# A minibinder against a Pilimelia YbaB/EbfC family protein

## The starting design

The starting design was a 63-residue minibinder aimed at a YbaB/EbfC DNA-binding family protein from Pilimelia. All structures and outcomes here were computed, not measured.

Target sequence: MTLTGATRDGAAWDGAGDGGARGGAAHGGDVDEAWLEEAAARYRRIGQLRARLDRAAHEIEVTVRSPDELVEVRVTAAGAIVDVCLAAGACARPVTELATSIKVAVGSAIDGAQWARRKIERDLFVDYETLTPHPTASRDPR

Starting binder: MERILRLRIEGPPSEEEVEKAAFALAAFFRDLDPDDPDFSSFRVTPRPDEDGVTVTLILDFPD

The predicted pose of the binder on its target:
Amino acid sequence: MTLTGATRDGAAWDGAGDGGARGGAAHGGDVDEAWLEEAAARYRRIGQLRARLDRAAHEIEVTVRSPDELVEVRVTAAGAIVDVCLAAGACARPVTELATSIKVAVGSAIDGAQWARRKIERDLFVDYETLTPHPTASRDPR
Amino acid sequence: MERILRLRIEGPPSEEEVEKAAFALAAFFRDLDPDDPDFSSFRVTPRPDEDGVTVTLILDFPD
């Protein structure tokens, strides 16, 4: 018996099928209830995908080197710096040059992390094209 | 607020080079002028090995 629907508490109410709104002719309530169930399932699925994205973003790492190859940075796809490695001879440079190489390497690593996160997101969401409810033709948000 | 970073320096560095590298990295995170840094505190724990030094850098930023 599926008349209870998935909604708790309020859903215990069965449209009193006294014949009036009897489902026979007017199944609008059934359509509305099915739409609501579908929307709820989509929101739950989106939440699961976000959790998977967050886990993957903390596990997948990107490694980048500065153009002068003196600095190597490893970051997670979430943008957390995991390791910094300085090549032999990097510390022989003036401190301002070393700081610049670090800035360049970290900036490039963060860009790579953003790219990696977007790729994970695309891969996770491409298989779920129905996750977004049909776009409503409400006013175009500007 | 503390941030912990692992820094590896290849080729055995001198103590001065370790401090210089740690300083350069800390300055990036605090956005400090490398010539006049304003660190509230940081700690450096070097661990030498055959080909270099691995440094645990702990940065303490004001909240």
């Amino acid at each position: 018996m599926t008349l209870t629907g998935a909604t708790r508490d309020g859903a215990a109410w069965d449209g009193a099928g006294d014949g009036g709104a009897r489902g026979g002719a007017a199944h609008g309530g059934d359509v509305d209830e099915a739409w609501l169930e579908e929307a709820a399932a989509r929101y739950r699925r989106i939440g699961q995908l976000r959790a998977r994205l967050d886990r993957a973003a903390h596990e997948i790492e990107v490694t980048v080197r500065s153009p002068d190859e003196l600095v190597e940075v490893r970051v997670t796809a979430a943008g957390a710096i995991v390791d910094v490695c300085l090549a032999a001879g990097a510390c022989a440079r003036p401190v301002t040059e070393l700081a610049t190489s670090i800035k360049v390497a970290v900036g490039s690593a963060i860009d790579g992390a953003q790219w990696a996160r977007r790729k994970i997101e695309r891969d996770l969401f491409v298989d779920y094209e129905t996750l977004t409810p049909h776009p409503t033709a409400s006013r175009d948000p500007r | 607020m503390e941030r912990i970073l692992r820094l590896r320096i290849e080729g055995p560095p001198s103590e001065e080079e370790v401090e210089k590298a740690a300083f350069a990295l800390a300055a990036f995170f605090r956005d400090l002028d490398p010539d006049d840094p304003d660190f509230s505190s940081f700690r450096v724990t070097p661990r030498p090995d055959e080909d270099g030094v691995t440094v645990t850098l702990i940065l303490d930023f004001p909240d």

Residues numbered 81 and above belong to the target, and those with lower numbers to the binder. The binder's first strand lay along a target strand, with backbone hydrogen bonds from R6 to V84, R8 to V84 and L86, and E10 to L86. Between these, L7 and I9 rested on the target's nonpolar side chains, while L5 met I81. The binder's first helix covered the neighboring surface: E17 and K20 sat near C91, F23 on V95, A24 on L98 and A99, F28 on K103 and V106, and F29 on I81.

Each step was compared with the parent, the best design up to that point.

## The helix face and the strand edge

Step 1 made the changes M1P, E17D and F28Y. M1 had no lasting target contact, E17 touched C91, and F28 lay against K103 and V106. Set against the parent, the variant was far superior in predicted binding and became the new parent. P1 stayed clear of the target, D17 and Y28 kept their predecessors' partners, and F23 lost V95. These nearly unchanged contacts did not explain the gain, and no single change could be credited.

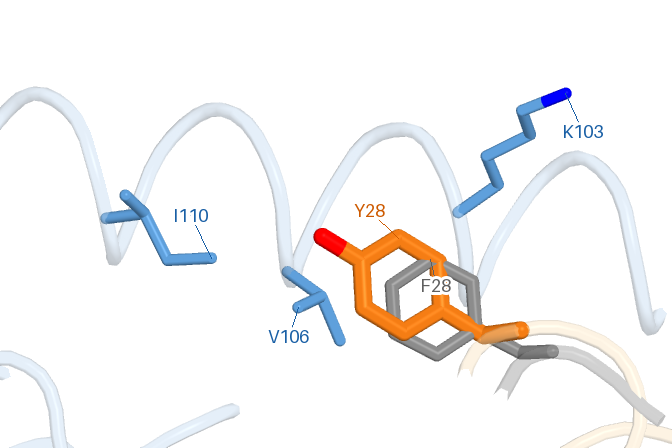
F28Y beside target K103, V106 and I110, with the old side chain gray, the new one orange and target residues blue. These views use one predicted model apiece and draw its polar contacts as dashes; the discussion ignores those that don't recur across predictions.

Step 2 combined R8E, G11M and L25F. R8 paired with V84 and L86 and leaned on C85, G11 grazed A88, and L25 sat against V84 and I102. Predicted affinity fell sharply, and the parent was kept. The variant could not be placed reliably on the target. A phenyl ring may have crowded the space at 25, though the other changes could also have contributed.

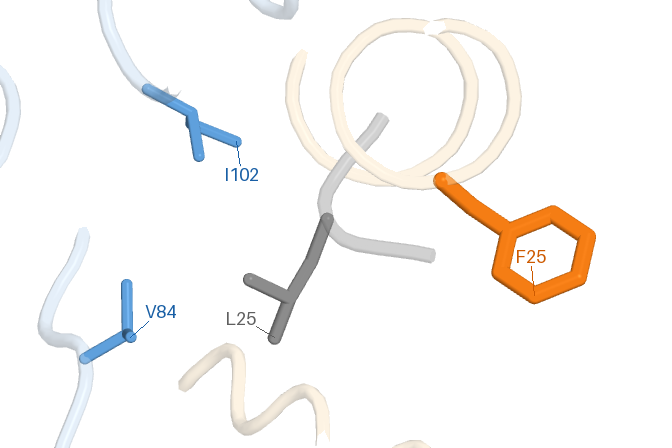
L25F near target V84 and I102, with the variant laid onto the parent's pose.

Step 3 paired L25I with F29Q, replacing the leucine on V84 and I102 and the ring on I81. With these introduced, the modelled complex was weaker. I25 reached only V84 and Q29 scarcely met I81, although R6 gained a backbone hydrogen bond to V82. Isoleucine branches closer to the backbone and glutamine is polar, so both probably covered this hydrophobic patch less well.

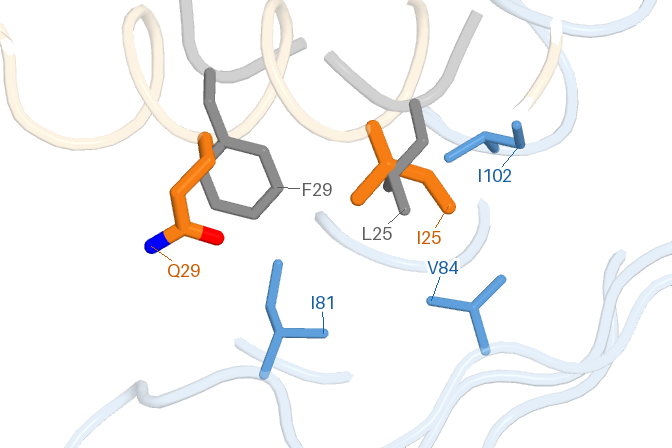
L25I and F29Q with target I81, V84 and I102.

Step 4 tried R8H and A24G. R8 had its strand pairing and its contact with C85, and A24 nestled against L98 and A99. The pair yielded a much looser predicted binder. H8 kept the backbone bonds but lost C85, G24 only brushed A99 and I102, and F29 came off I81. Glycine removes a packing methyl group and tends to destabilize helices, which may have loosened this face.

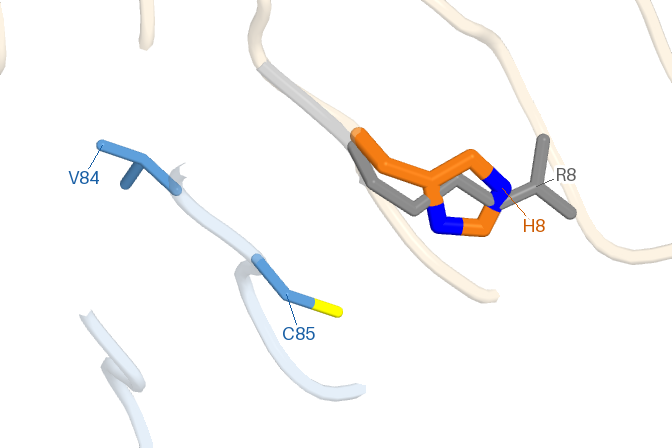
R8H beside target V84 and C85.

Step 5 brought in L7P, E10Q and K20I. L7 lay on V84 and L86. E10 bonded to the L86 backbone and touched C85 through A87, while K20 hydrogen-bonded to the backbone of C91 and R93 and lay over V95 and L98. For this variant, predicted binding was far lower, and no dependable complex emerged. Proline in the middle of the strand, replacing a packed leucine, was a plausible cause but was not tested alone.

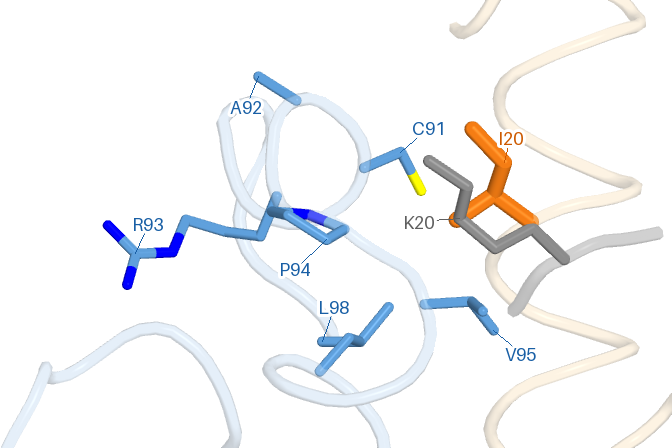
K20I near target C91 through V95, and L98.

Step 6 made I9Q, D17A and A24L. I9 lightly touched L86 and C91, D17 sat on C91, and A24 faced L98 and A99. The changes rendered the binder much less potent in the prediction, with its placement uncertain. Leucine may have been too large where the helices approached closely, and glutamine at 9 would have put a polar group beside L86.

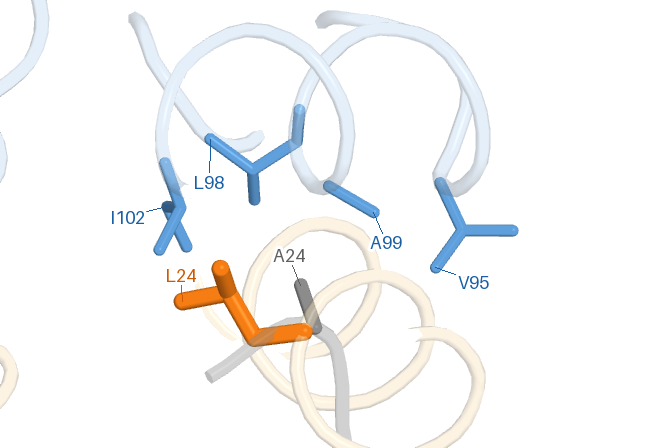
A24L near target V95, L98, A99 and I102, with the variant laid onto the parent's pose.

Step 7 combined L5V and K20H. L5 rested on I81, and K20 reached the backbone of C91 and R93 across V95 and L98. Compared with the parent, the variant's computed binding was inferior. V5 only skimmed I81, V82 and V84. H20 touched C91, P94 and V95 but hydrogen-bonded only to R93. R6 gained a backbone bond to V82, and Y28 reached I81 and I102. These additions apparently did not offset the shorter reach of the new side chains.

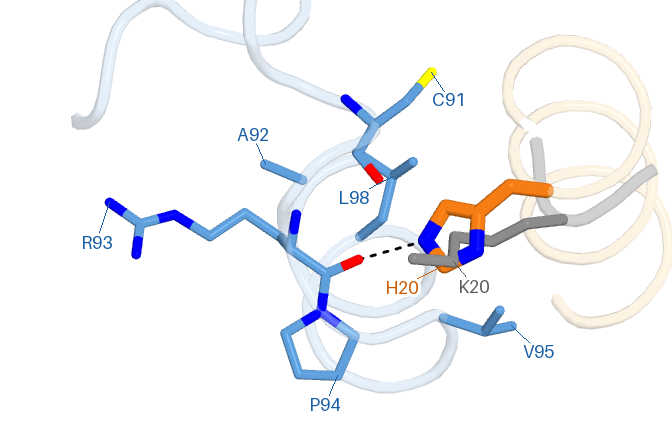
K20H with target C91 through V95, and L98.

## The strand pairing and the adjoining loops

Step 8 introduced L7Q, I9V and L25F. L7 covered V84 and L86, I9 grazed L86 and C91, and L25 met V84 and I102. Expected affinity dropped steeply, and the variant had no trustworthy placement. The changes put a polar amide and a bulkier ring around V84, and either could have spoiled the nonpolar fit.

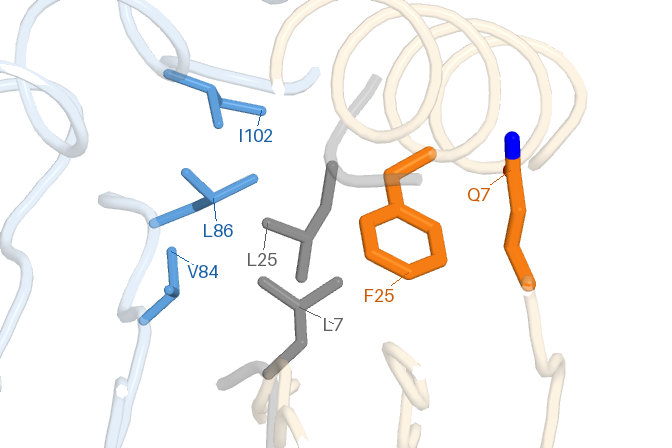
L25F and L7Q near target V84, L86 and I102.

Step 9 tried R8F, A21T and F29W. R8 paired with the target strand and touched C85, A21 lightly met L86, C91 and L98, and F29 lay on I81. When these were introduced, the predicted complex was far weaker and its arrangement unresolved. Threonine is branched and a poorer helix former than alanine, and tryptophan needs more room than phenylalanine, so the helix may no longer have seated properly.

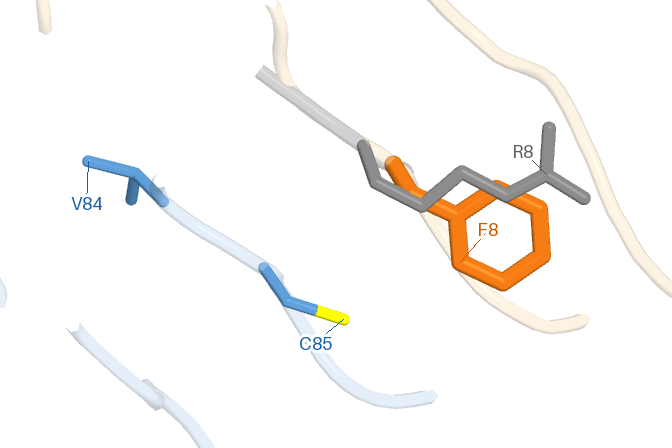
R8F near target V84 and C85.

Step 10 made R6I, E10Y and D17Y. R6 bonded to the V84 backbone, E10 bonded to L86 and touched C85 through A87, and D17 met C91. Together they yielded a looser binder in the model. The strand pairing survived, I6 touched D83, Y10 touched C85, A87 and A88, and R8 formed a salt bridge with D83. Y17 bonded to the A90 backbone and spread over C91, V95 and L98, while K20 lost its hydrogen bonds and L98. The tyrosine seemed to have displaced the lysine, so the added contacts came at a price.

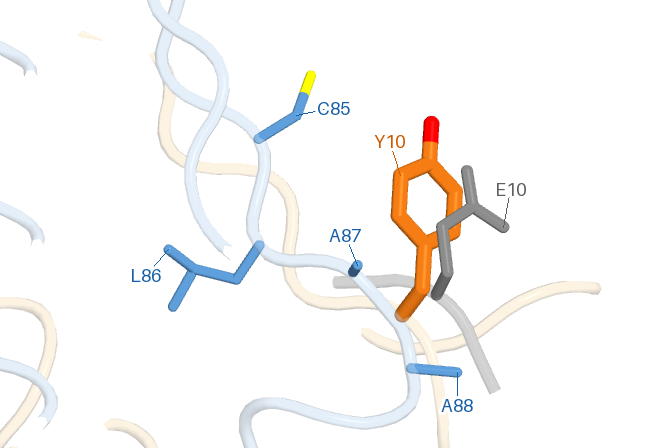
E10Y with target C85, L86, A87 and A88.

Step 11 paired E10P with A24G, replacing the residue bonded to L86 and the alanine against L98 and A99. Predicted binding was much lower, with no reliable docked structure. Proline has no backbone NH to donate and could have broken the end of the strand pairing. Glycine at 24 had also been part of the large loss in step 4.

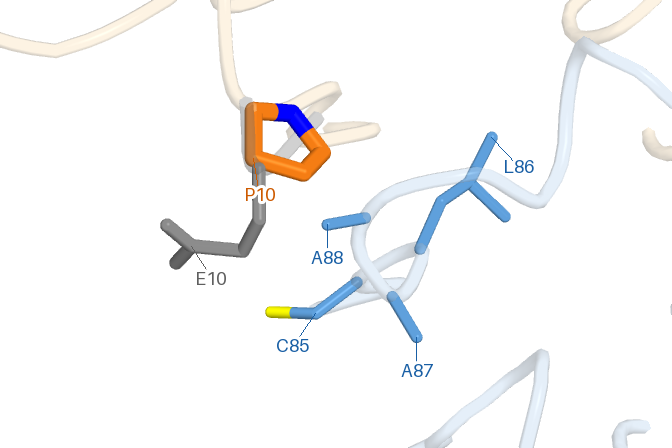
E10P near target C85, L86, A87 and A88.

Step 12 combined E10I and K20I. E10 lay along C85 through A87, and K20 bonded to C91 and R93 while covering V95 and L98. This rendered the binder far less potent by prediction. I10 kept all of the glutamate's contacts, whereas I20 retained only V95. The visible loss was therefore at 20, where a branched, nonpolar side chain may have fitted poorly, but the cost could not be divided between the changes.

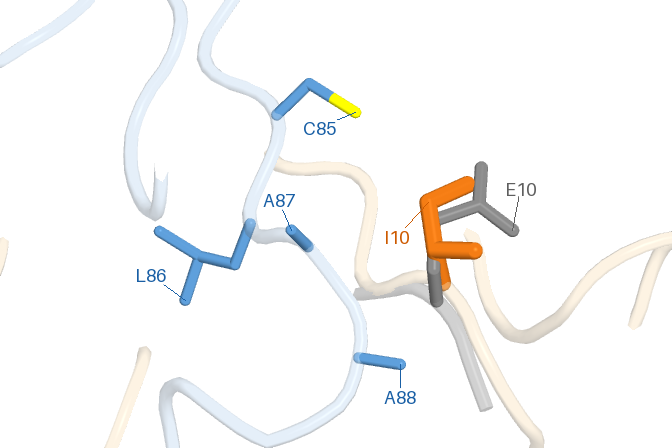
E10I with target C85, L86, A87 and A88.

Step 13 made R8V, E10G and P34E. R8 and E10 paired with the target strand and both touched C85, and P34, in a binder loop, met T96. Against the parent, the variant was inferior in modelled binding. V8 kept the arginine's contacts, G10 kept only its backbone bond, and E34 made no lasting contact. Lost packing and a more flexible backbone were likely contributors.

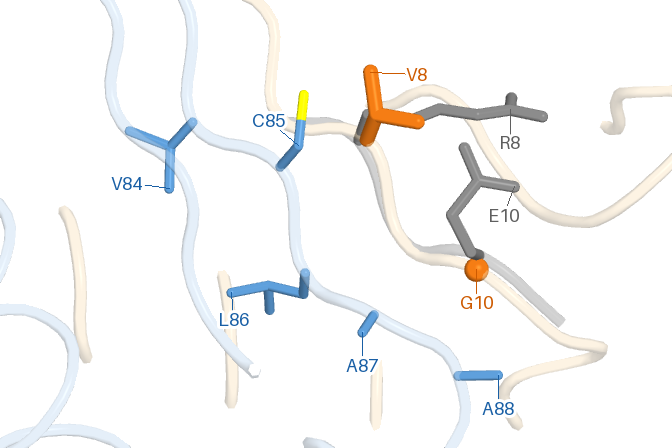
R8V and E10G with target V84 through A88.

Step 14 tried R6P and R8F. R6 bonded to the V84 backbone, and R8 bonded to V84 and L86 while touching C85. Predicted affinity increased, and this variant became the parent. P6 gave up the hydrogen bond and lightly met I81 through V84, F8 preserved the arginine's contacts, and K20 lost L98. The contacts offered no clear explanation, though proline may have stiffened the start of the pairing and phenylalanine suits a strand. Evidently R8F had not been enough by itself to cause the loss in step 9.

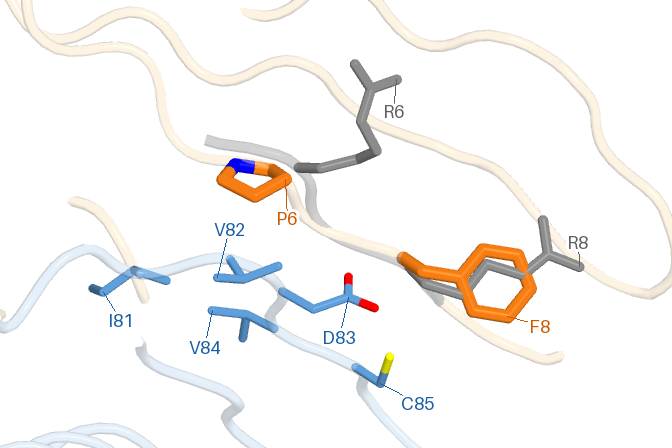
R8F and R6P with target I81 through C85.

## The helix against V95, A99 and K103

Step 15 combined F23E, Y28A and S41G. F23 touched V95, Y28 lay on K103 and V106, and S41, in the second strand, had no lasting target contact. With these in place, the computed complex was much weaker, and the parent stayed. E23 still met V95, and A28 sat against A99, I102 and K103. D31 and L32 reached K103, the former through a salt bridge. The contacts did not account for the loss. A charge beside V95 or a glycine destabilizing the binder's sheet might have.

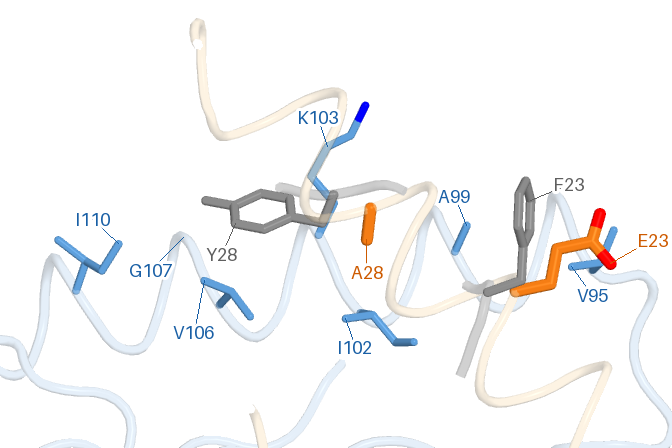
Y28A and F23E with target V95, A99, I102, K103 and V106.

Step 16 made I4V, A27L and Y28A. Neither I4 nor A27 held a target contact, and Y28 covered K103 and V106. The changes yielded a tighter predicted binder, which became the parent. V4 stayed off the target, L27 reached A99, and A28 again met A99, I102 and K103. L32 gained K103, and P6 settled onto I81 and D83. A small residue at 28 with a larger neighbor may have let the helices fit more closely. Since Y28A appeared in both steps, the loss in step 15 probably involved F23E or S41G.

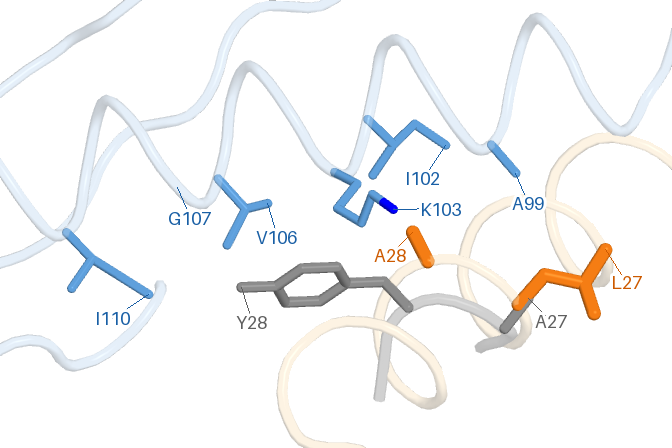
Y28A and A27L with target A99, I102, K103 and V106.

Step 17 paired K20D with D31E. K20 bonded to the backbone of C91 and R93 and touched C91, P94 and V95, while D31 barely reached K103. For this pair, predicted binding was about steady, and the parent was retained. D20 kept only V95, E31 formed a salt bridge with K103, and F23 rested on V95. Gains and losses may have cancelled, or the lysine's hydrogen bonds mattered little in this parent.

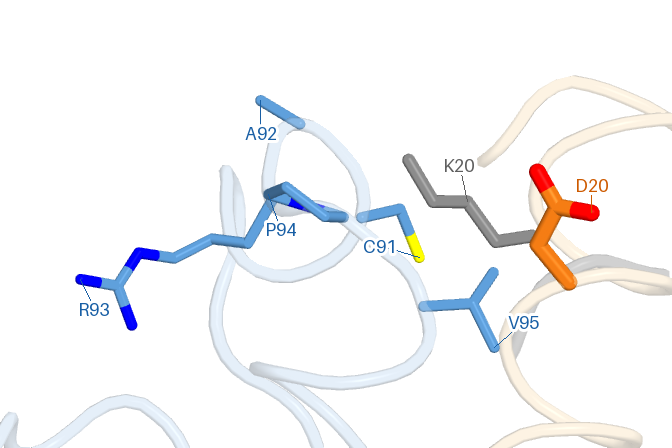
K20D with target C91 through V95.

Step 18 tried L5V, F23E and D31E. L5 by then had no lasting contact, F23 grazed V95, and D31 grazed K103. The changes rendered the binder less potent in the model. V5 brushed I81 and V84, E23 lay on V95, and E31 again bridged to K103. P6 gained a backbone bond to V84 but lost I81 and D83, and K20 lost P94. L5V and F23E had each appeared in an earlier loss, suggesting that larger nonpolar residues served better there.

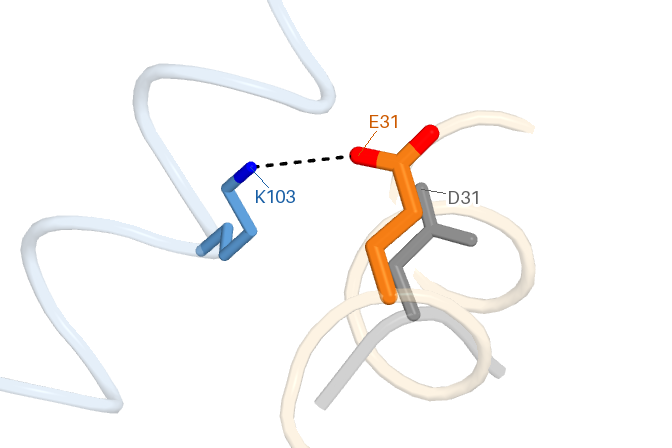
D31E with target K103.

## What this target wants

The best design came from step 16 and carried M1P, I4V, R6P, R8F, E17D, A27L and F28A. Its interface was confidently modelled, and its predicted binding was far better than the start's.

Final binder: PERVLPLFIEGPPSEEDVEKAAFALALAFRDLDPDDPDFSSFRVTPRPDEDGVTVTLILDFPD

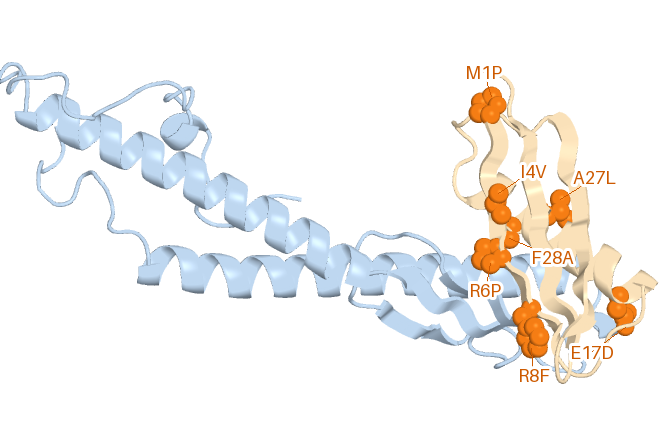
The final complex, with the target pale blue, the binder pale orange and side chains that differ from the start as orange spheres.

The predictions favored a strand paired through binder positions 8 and 10 to the backbone of V84 and L86, with nonpolar L7 and I9 covering those target side chains. Proline at 6 and phenylalanine at 8 did well together, and no variant replacing E10 improved on its parent.

On the helix, they favored alanine at 24 against L98 and A99, leucine at 25 against V84 and I102, and phenylalanine at 29 on I81. Leucine at 27 and alanine at 28 fitted around A99, with L32 covering K103 and V106. D17 and K20 served the C91 end, although the lysine could be replaced without net loss when K20D came with D31E.

Because changes came in groups, the cautions are inferences. The predictions disfavored designs with proline at 7 or 10, glutamine at 7, 9 or 29, glycine or leucine at 24, isoleucine at 20, valine at 5, glutamate at 23, or extra bulk at 25 or 29. New salt bridges to D83 or K103 never accompanied a gain, so the predictions gave priority to strand pairing and a close nonpolar fit.